# Substitutions in a minibinder against a DUF3558 domain-containing protein

The starting design was a helical minibinder of 79 residues, modelled against a DUF3558 domain-containing protein from Flavobacteriaceae. Its first two helices and their connecting loop lay against the target's strands and N-terminal helix. All structures and binding effects described here, however plausible, were computed rather than measured.

Target sequence: MKKSLVLIAIVLSVFACGNSEKSNSDKIQDGSDKSRAQSPCELLSETEIKNTLSIPTETETSMKEKNTTFPTCFYKWESITWPYEVMNGHMANYAAEMSIVQVSNIKEAQYKSSVSYYKDGESVDDIGDMATWSTKKTQLTFLYKGNLIHVHARTSADADSNKTQTLALAKLIIDKL

Starting binder sequence: MDEELRQLAFALRGALRYFAPEEAAHFVLDAIEDAGGDYDEAIDLVRQALRHVDDDDEEMREALRVLLRLLERKRAEQQ

Computed backbone of the complex, before any changes:
Amino acid sequence: MKKSLVLIAIVLSVFACGNSEKSNSDKIQDGSDKSRAQSPCELLSETEIKNTLSIPTETETSMKEKNTTFPTCFYKWESITWPYEVMNGHMANYAAEMSIVQVSNIKEAQYKSSVSYYKDGESVDDIGDMATWSTKKTQLTFLYKGNLIHVHARTSADADSNKTQTLALAKLIIDKL
Amino acid sequence: MDEELRQLAFALRGALRYFAPEEAAHFVLDAIEDAGGDYDEAIDLVRQALRHVDDDDEEMREALRVLLRLLERKRAEQQ
Repeated sequence: MKKSLVLIAIVLSVFACGNSEKSNSDKIQDGSDKSRAQSPCELLSETEIKNTLSIPTETETSMKEKNTTFPTCFYKWESITWPYEVMNGHMANYAAEMSIVQVSNIKEAQYKSSVSYYKDGESVDDIGDMATWSTKKTQLTFLYKGNLIHVHARTSADADSNKTQTLALAKLIIDKL
Repeated sequence: MDEELRQLAFALRGALRYFAPEEAAHFVLDAIEDAGGDYDEAIDLVRQALRHVDDDDEEMREALRVLLRLLERKRAEQQ
């Protein structure tokens, strides 16, 4: 009767909270075979992430790996929050978050199609083969070595700081591909 | 039915925060399949959502259109 809606609710729980610890028991081998590592959760260490995002070392990180079709890693820091005005003076609370989406086997035409939906898209030089920033999404999308990568980090209400941090993450990700 | 539409839209909206429309559609399709969802019911739901999506919400409309095509292909593959 409502089985398909239960599934949609399960998808929603991924976005609501990364309460999944780094307990991915798939036994992802740390065998230094970078050509075989396809998980975006393995691209950057927690230390690299926290340094880049200016997150204190002791802050608890929630990490969740998702999506077998388009590998994705979500990070959330529930203890770092700020009020956010959404509309007409209404306030919501956001927690600091980060995500990496990796889409393999992408050519320039597919990249352009993907970023064509960013009404506020801005080209970014010197990151990968092509890169597009969206302030609305707080996200950089770039193409490099046949990978389309969406990287997103929002750690405060300061849009310029979030952009600087997200671009820095993208450069680190490129060094690992 | 109205609740189902809201949940579908919410799932796709959430996915669109991180994905382009085609990717978001695949993400939601994967979730439907993982729970053993019925393709005919999902197709009907997506068609209803398409009738209610705002004209200026291009990302959602495209994600819904891709999802519909994917679901129809999956149903056709079953015979």

Binder Tyr18 rested against target Phe15, Phe74 and His152, and binder Phe19 against target Thr72 and Val101. Binder Glu23 and Asp30 hydrogen-bonded to target His150 and Thr69, respectively, while binder Glu59, in helix 4, formed a salt bridge with target Lys137. Each trial made substitutions in the best binder so far, termed the reference.

## Trial 1: Ala31Glu

Relative to the starting design, Ala31Glu strengthened the predicted association with the target. In helix 2, alanine had only grazed target Leu7 and Val11, whereas glutamate formed a salt bridge with target Lys66. The binder also shifted, and its Phe27 lost contact with target Phe15. The new charge pair probably outweighed that loss, and the variant became the reference.

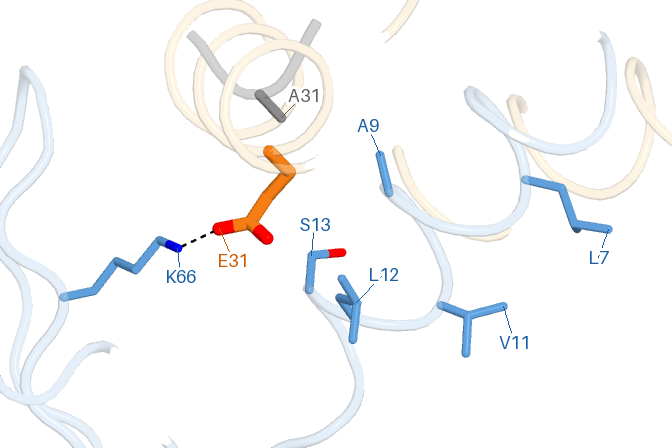
Ala31Glu is shown with the old side chain in gray, the new one in orange and target residues, including Leu7, Val11 and Lys66, in blue. Dashes in these pictures mark polar contacts in a single prediction; some don't hold up in repeat predictions, and the text doesn't count them.

## Trial 2: Arg17Ile+Glu31Arg

For Arg17Ile+Glu31Arg, the computed effect on binding was strongly unfavorable. In the reference, binder Arg17 in helix 1 only brushed target Lys137 and Gln139, while binder Glu31 paired with target Lys66. The variant could not be placed reliably and was dropped. Replacing the salt bridge with like charges was a plausible cause, although neither substitution was tested alone.

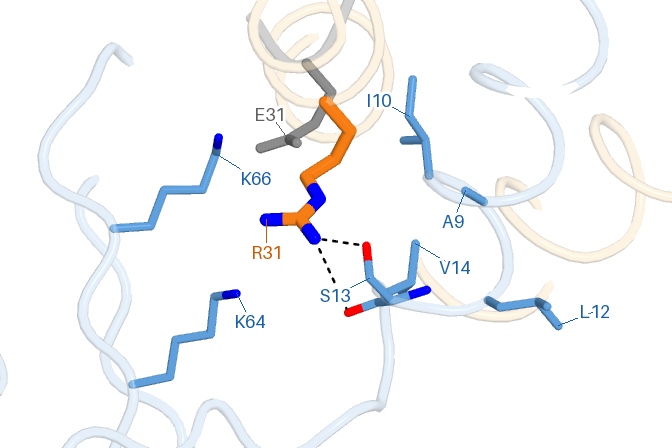
Glu31Arg is shown with target residues including Val14, Lys64 and Lys66.

## Trial 3: Val46Ala+Glu58Lys

The Val46Ala+Glu58Lys variant was expected to bind more tightly than the reference. Binder position 46, in helix 3, had no consistent target contact before or after, and position 58, in helix 4, only skimmed target Tyr117 with either side chain. The contacts did not explain the gain. Both substitutions were carried forward.

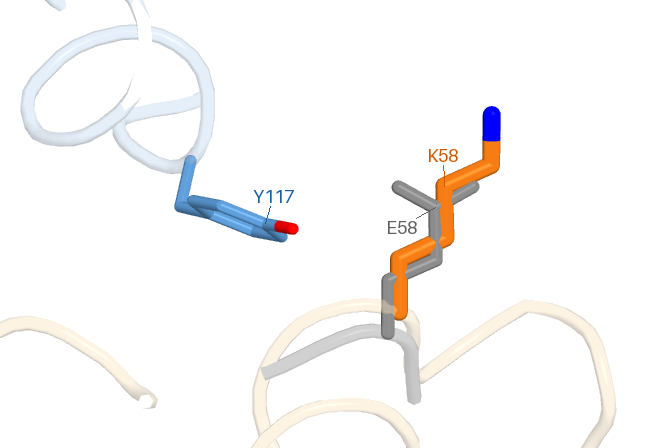
Glu58Lys is shown with target Tyr117.

## Trial 4: Ala20Gly

Compared with the reference, Ala20Gly greatly weakened the modelled association. The alanine, in the loop between helices 1 and 2, had rested against target Ser114, and the glycine variant had no dependable binding mode. Glycine removes the methyl group and frees the backbone, so it may have cost both the contact and the shape of the loop. Alanine was retained.

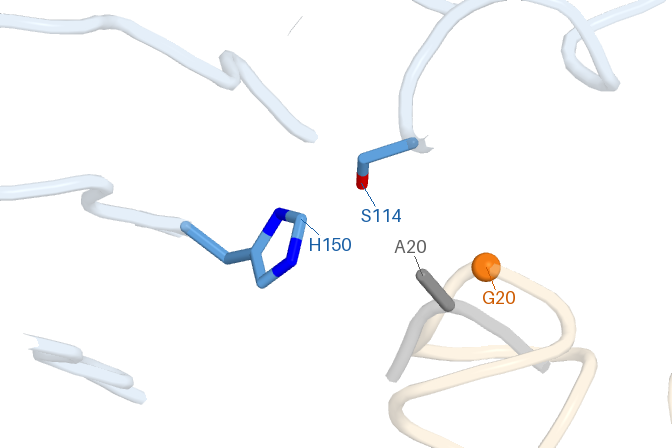
Ala20Gly is shown with target Ser114 and His150.

## Trial 5: Glu31Gln+Ala35Thr

The binding prediction for Glu31Gln+Ala35Thr was highly unfavorable. Of these helix 2 residues, Glu31 had held the salt bridge to target Lys66, while Ala35 had no lasting contact. The variant's position on the target was uncertain, and it was set aside. Loss of the negative charge would fit this result and trial 2, but threonine, which is branched and suits helices poorly, may also have contributed.

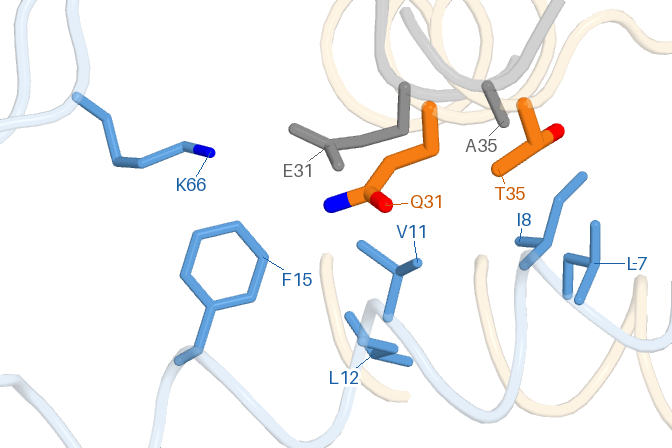
Glu31Gln+Ala35Thr is shown with target residues including Leu7, Val11 and Lys66.

## Trial 6: Asp30Asn

With Asp30Asn, the binder was predicted to hold the target more loosely than the reference did. In the reference, this helix 2 aspartate both touched target Thr68 and hydrogen-bonded to it. Asparagine kept the packing but lost the hydrogen bond, suggesting that a carboxylate was the better acceptor for this threonine-bearing target loop. Aspartate was kept.

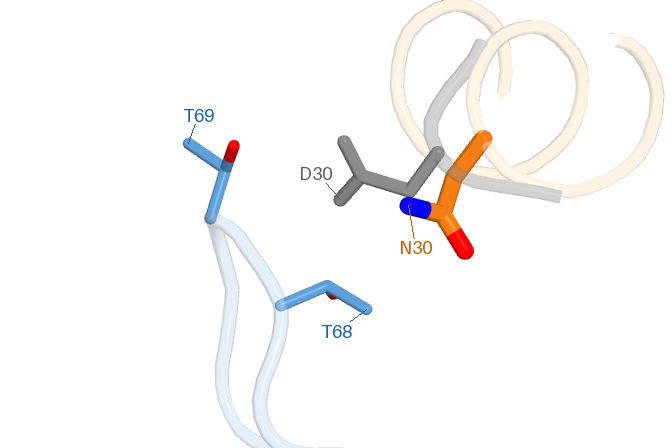
Asp30Asn is shown with target Thr68 and Thr69.

## Trial 7: Phe19Arg+Glu62His

Phe19Arg+Glu62His sharply weakened the computed association relative to the reference. Phe19 in the binder's loop had covered target Thr72 and Val101, and Glu62 in its helix 4 had leaned on target Tyr117. No credible complex emerged, and the pair was discarded. Burying a charge against valine was probably costly, though the histidine's share could not be separated.

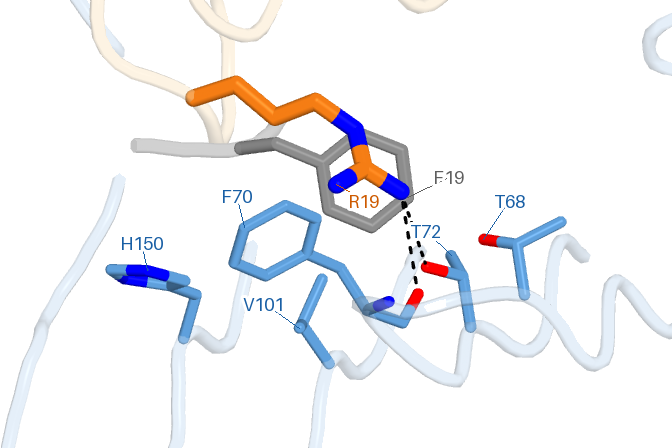
Phe19Arg is shown with target residues including Phe70, Thr72 and Val101.

## Trial 8: Phe19Met

For Phe19Met, the predicted effect on binding was strongly favorable. Phenylalanine had contacted target Thr72 and Val101, and methionine kept only the Val101 contact, so the contacts alone did not account for the gain. A flexible, nonpolar side chain may have fitted these strands better than a rigid ring, without the charge that arginine had brought. This variant became the reference.

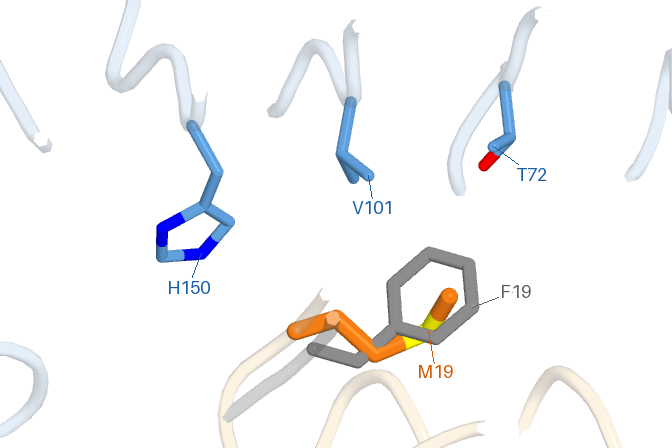
Phe19Met is shown with target Thr72, Val101 and His150.

## Trial 9: Tyr18Arg

The Tyr18Arg variant was expected to bind far more loosely than the reference. The tyrosine, at the end of helix 1, had nestled among target Phe15, Phe74, Glu97, Ser99 and His152 and hydrogen-bonded to Glu97. With arginine, no reliable placement was found. Although arginine could in principle pair with that glutamate, the site appeared to need an aromatic ring. Tyrosine was retained.

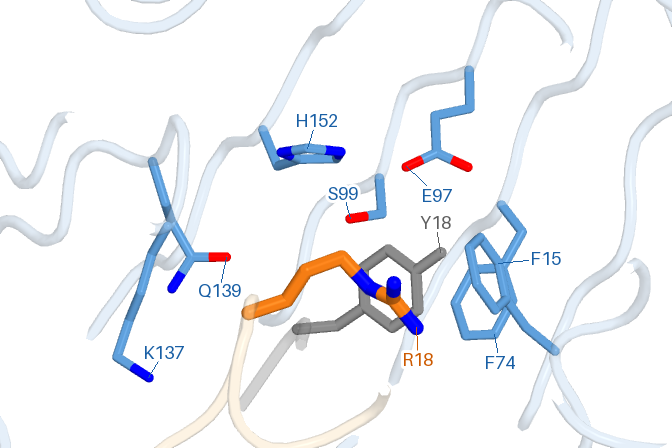
Tyr18Arg is shown with target residues including Phe15, Phe74, Glu97 and His152.

## Trial 10: Glu23Pro

Against the reference, Glu23Pro greatly reduced the predicted association. The glutamate, early in helix 2, had lain against target Phe70 and Val103 and hydrogen-bonded to target His150. The proline variant had no well-defined bound position and was not kept. Proline cannot supply that side-chain hydrogen bond and may also have distorted the start of the helix.

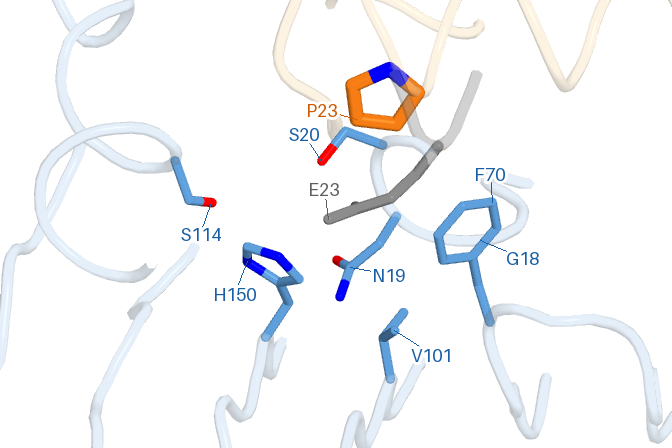
Glu23Pro is shown with target residues including Phe70, Val101 and His150.

## Trial 11: Phe27Gln

The computed verdict on Phe27Gln was strongly unfavorable for binding. From helix 2, the ring had packed against target Val14, Lys66 and Phe74, whereas glutamine made only glancing contact with target Lys66, Thr68 and Thr72. Binder Tyr18 also lost its packing against target Phe15 and Glu97, along with its hydrogen bond to the latter. Phenylalanine thus seemed both to cover nonpolar surface and to help seat the tyrosine, and it was retained.

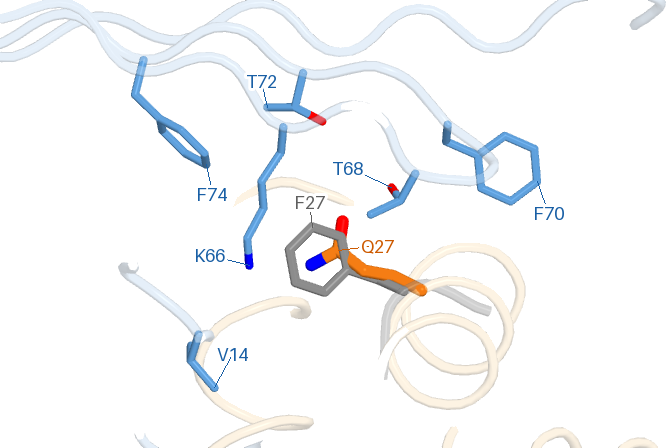
Phe27Gln is shown with target residues including Val14, Lys66 and Phe74.

## Trial 12: Gln7Trp+Glu59Asp

Gln7Trp+Glu59Asp gave a binder predicted to be much weaker than the reference. In helix 1, glutamine had contacted target Ile8, and tryptophan met target Val11 instead. In helix 4, aspartate preserved the contact with target Tyr117 but lost the salt bridge to target Lys137, perhaps because it is shorter than glutamate. Either substitution could have been responsible, and neither was carried forward.

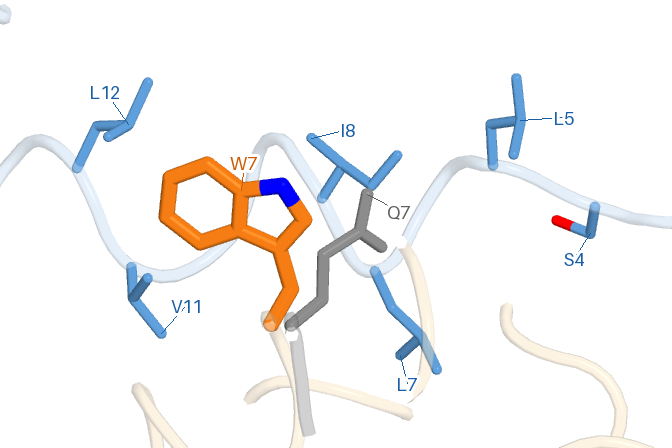
Gln7Trp is shown with target residues including Ile8 and Val11.

## Trial 13: Arg17Tyr+Pro21Trp

Relative to the reference, Arg17Tyr+Pro21Trp severely weakened the modelled association. Arginine had only brushed target Phe15, Lys137 and Gln139, whereas tyrosine lay against target Lys137 and His152 and hydrogen-bonded to target Arg154. At the start of helix 2, tryptophan kept proline's contact with target Tyr117 and added target Ser113 and Ser114. Binder Met19 and Ala20 gained backbone hydrogen bonds to target Lys137 and His150, respectively, and binder Lys58 settled against target Tyr117.

These added contacts did not explain the outcome. The bulky rings or the loss of proline may have strained the binder around its loop. The reference was unchanged.

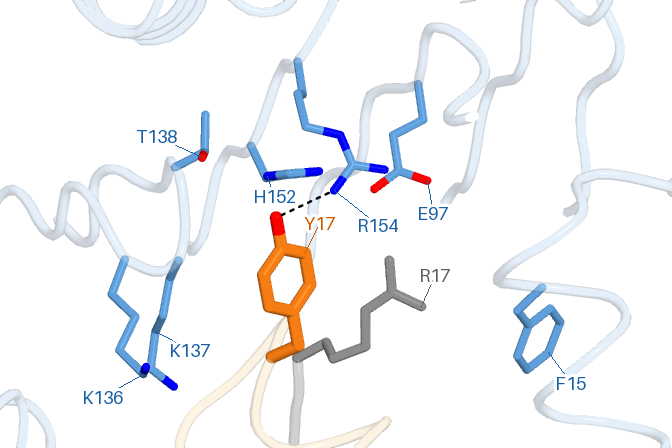
Arg17Tyr is shown with target residues including Lys137, His152 and Arg154.

## Trial 14: Tyr18Glu

For Tyr18Glu, the binding prediction was highly unfavorable. Tyrosine had occupied the site lined by target Phe15, Phe74 and His152, and the glutamate variant yielded no trustworthy complex. Repulsion from target Glu97 was possible, but because arginine had also fared badly, loss of the ring and its hydroxyl was the simpler inference. Tyrosine again stayed.

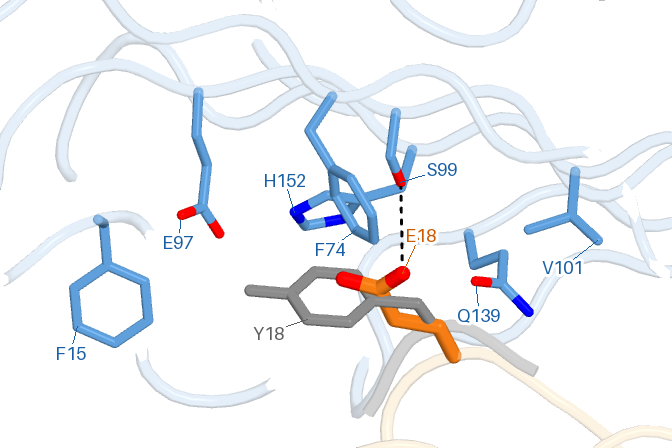
Tyr18Glu is shown with target residues including Phe74, Glu97, Ser99 and His152.

## Trial 15: Leu16Asp+Arg17Met

The Leu16Asp+Arg17Met variant was expected to bind much less tightly than the reference. Binder Leu16 had made a backbone hydrogen bond to target Lys137, while binder Arg17 had only marginal contacts. The variant could not be positioned with confidence and was dropped. A backbone bond requires no particular side chain, but aspartate may have unsettled the end of helix 1. Loss of the arginine could also have mattered, since every variant replacing it fared poorly, though always with a second substitution.

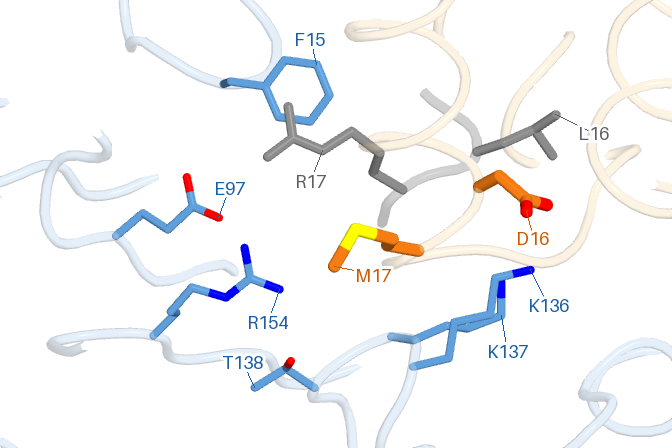
Leu16Asp+Arg17Met is shown with target residues including Glu97, Lys137 and Arg154.

## Final design: Phe19Met+Ala31Glu+Val46Ala+Glu58Lys

The best design was the one produced in trial 8. Its interface was modelled with confidence, and it was predicted to bind far better than the starting design.

Final binder sequence: MDEELRQLAFALRGALRYMAPEEAAHFVLDEIEDAGGDYDEAIDLARQALRHVDDDDKEMREALRVLLRLLERKRAEQQ

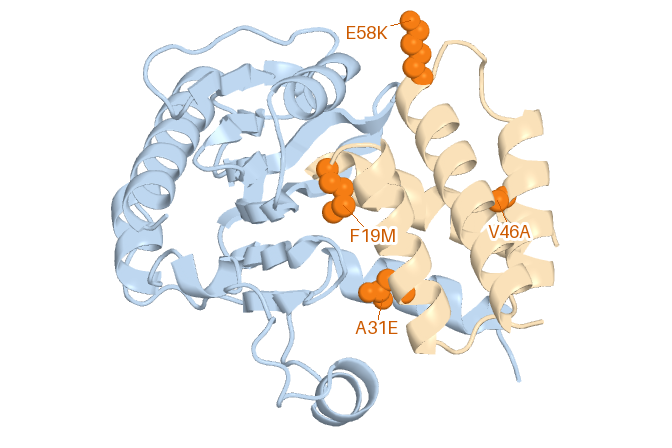
The whole final complex is shown with the target in pale blue, the binder in pale orange and the side chains that differ from the start as orange spheres.

## What the predictions favored

At the center of the interface, the predictions favored tyrosine at binder position 18, with its ring among target Phe15, Phe74 and His152 and a hydrogen bond to target Glu97. They also favored phenylalanine at position 27, against target Val14 and Phe74. In the binder's loop, flexible, nonpolar methionine was preferred at position 19, against target Val101, and alanine was preferred to glycine at position 20.

Around this center, the favored design presented acidic side chains: Glu23 to target His150, Asp30 to target Thr68 and Thr69, Glu31 to target Lys66, and Glu59 to target Lys137. Single substitutions supported the choices at positions 30 and 31 most directly, whereas position 23 was compared only with proline and position 59 was changed only in a pair.

The predictions disfavored either charge at binder position 18, glycine at 20, proline at 23, glutamine at 27 and asparagine at 30. Paired substitutions suggested, less firmly, avoiding arginine at 19, loss of the negative charge at 31, a shorter acid at 59, aspartate at 16, replacement of Arg17, and tryptophan at 7 or 21, even where larger side chains added contacts.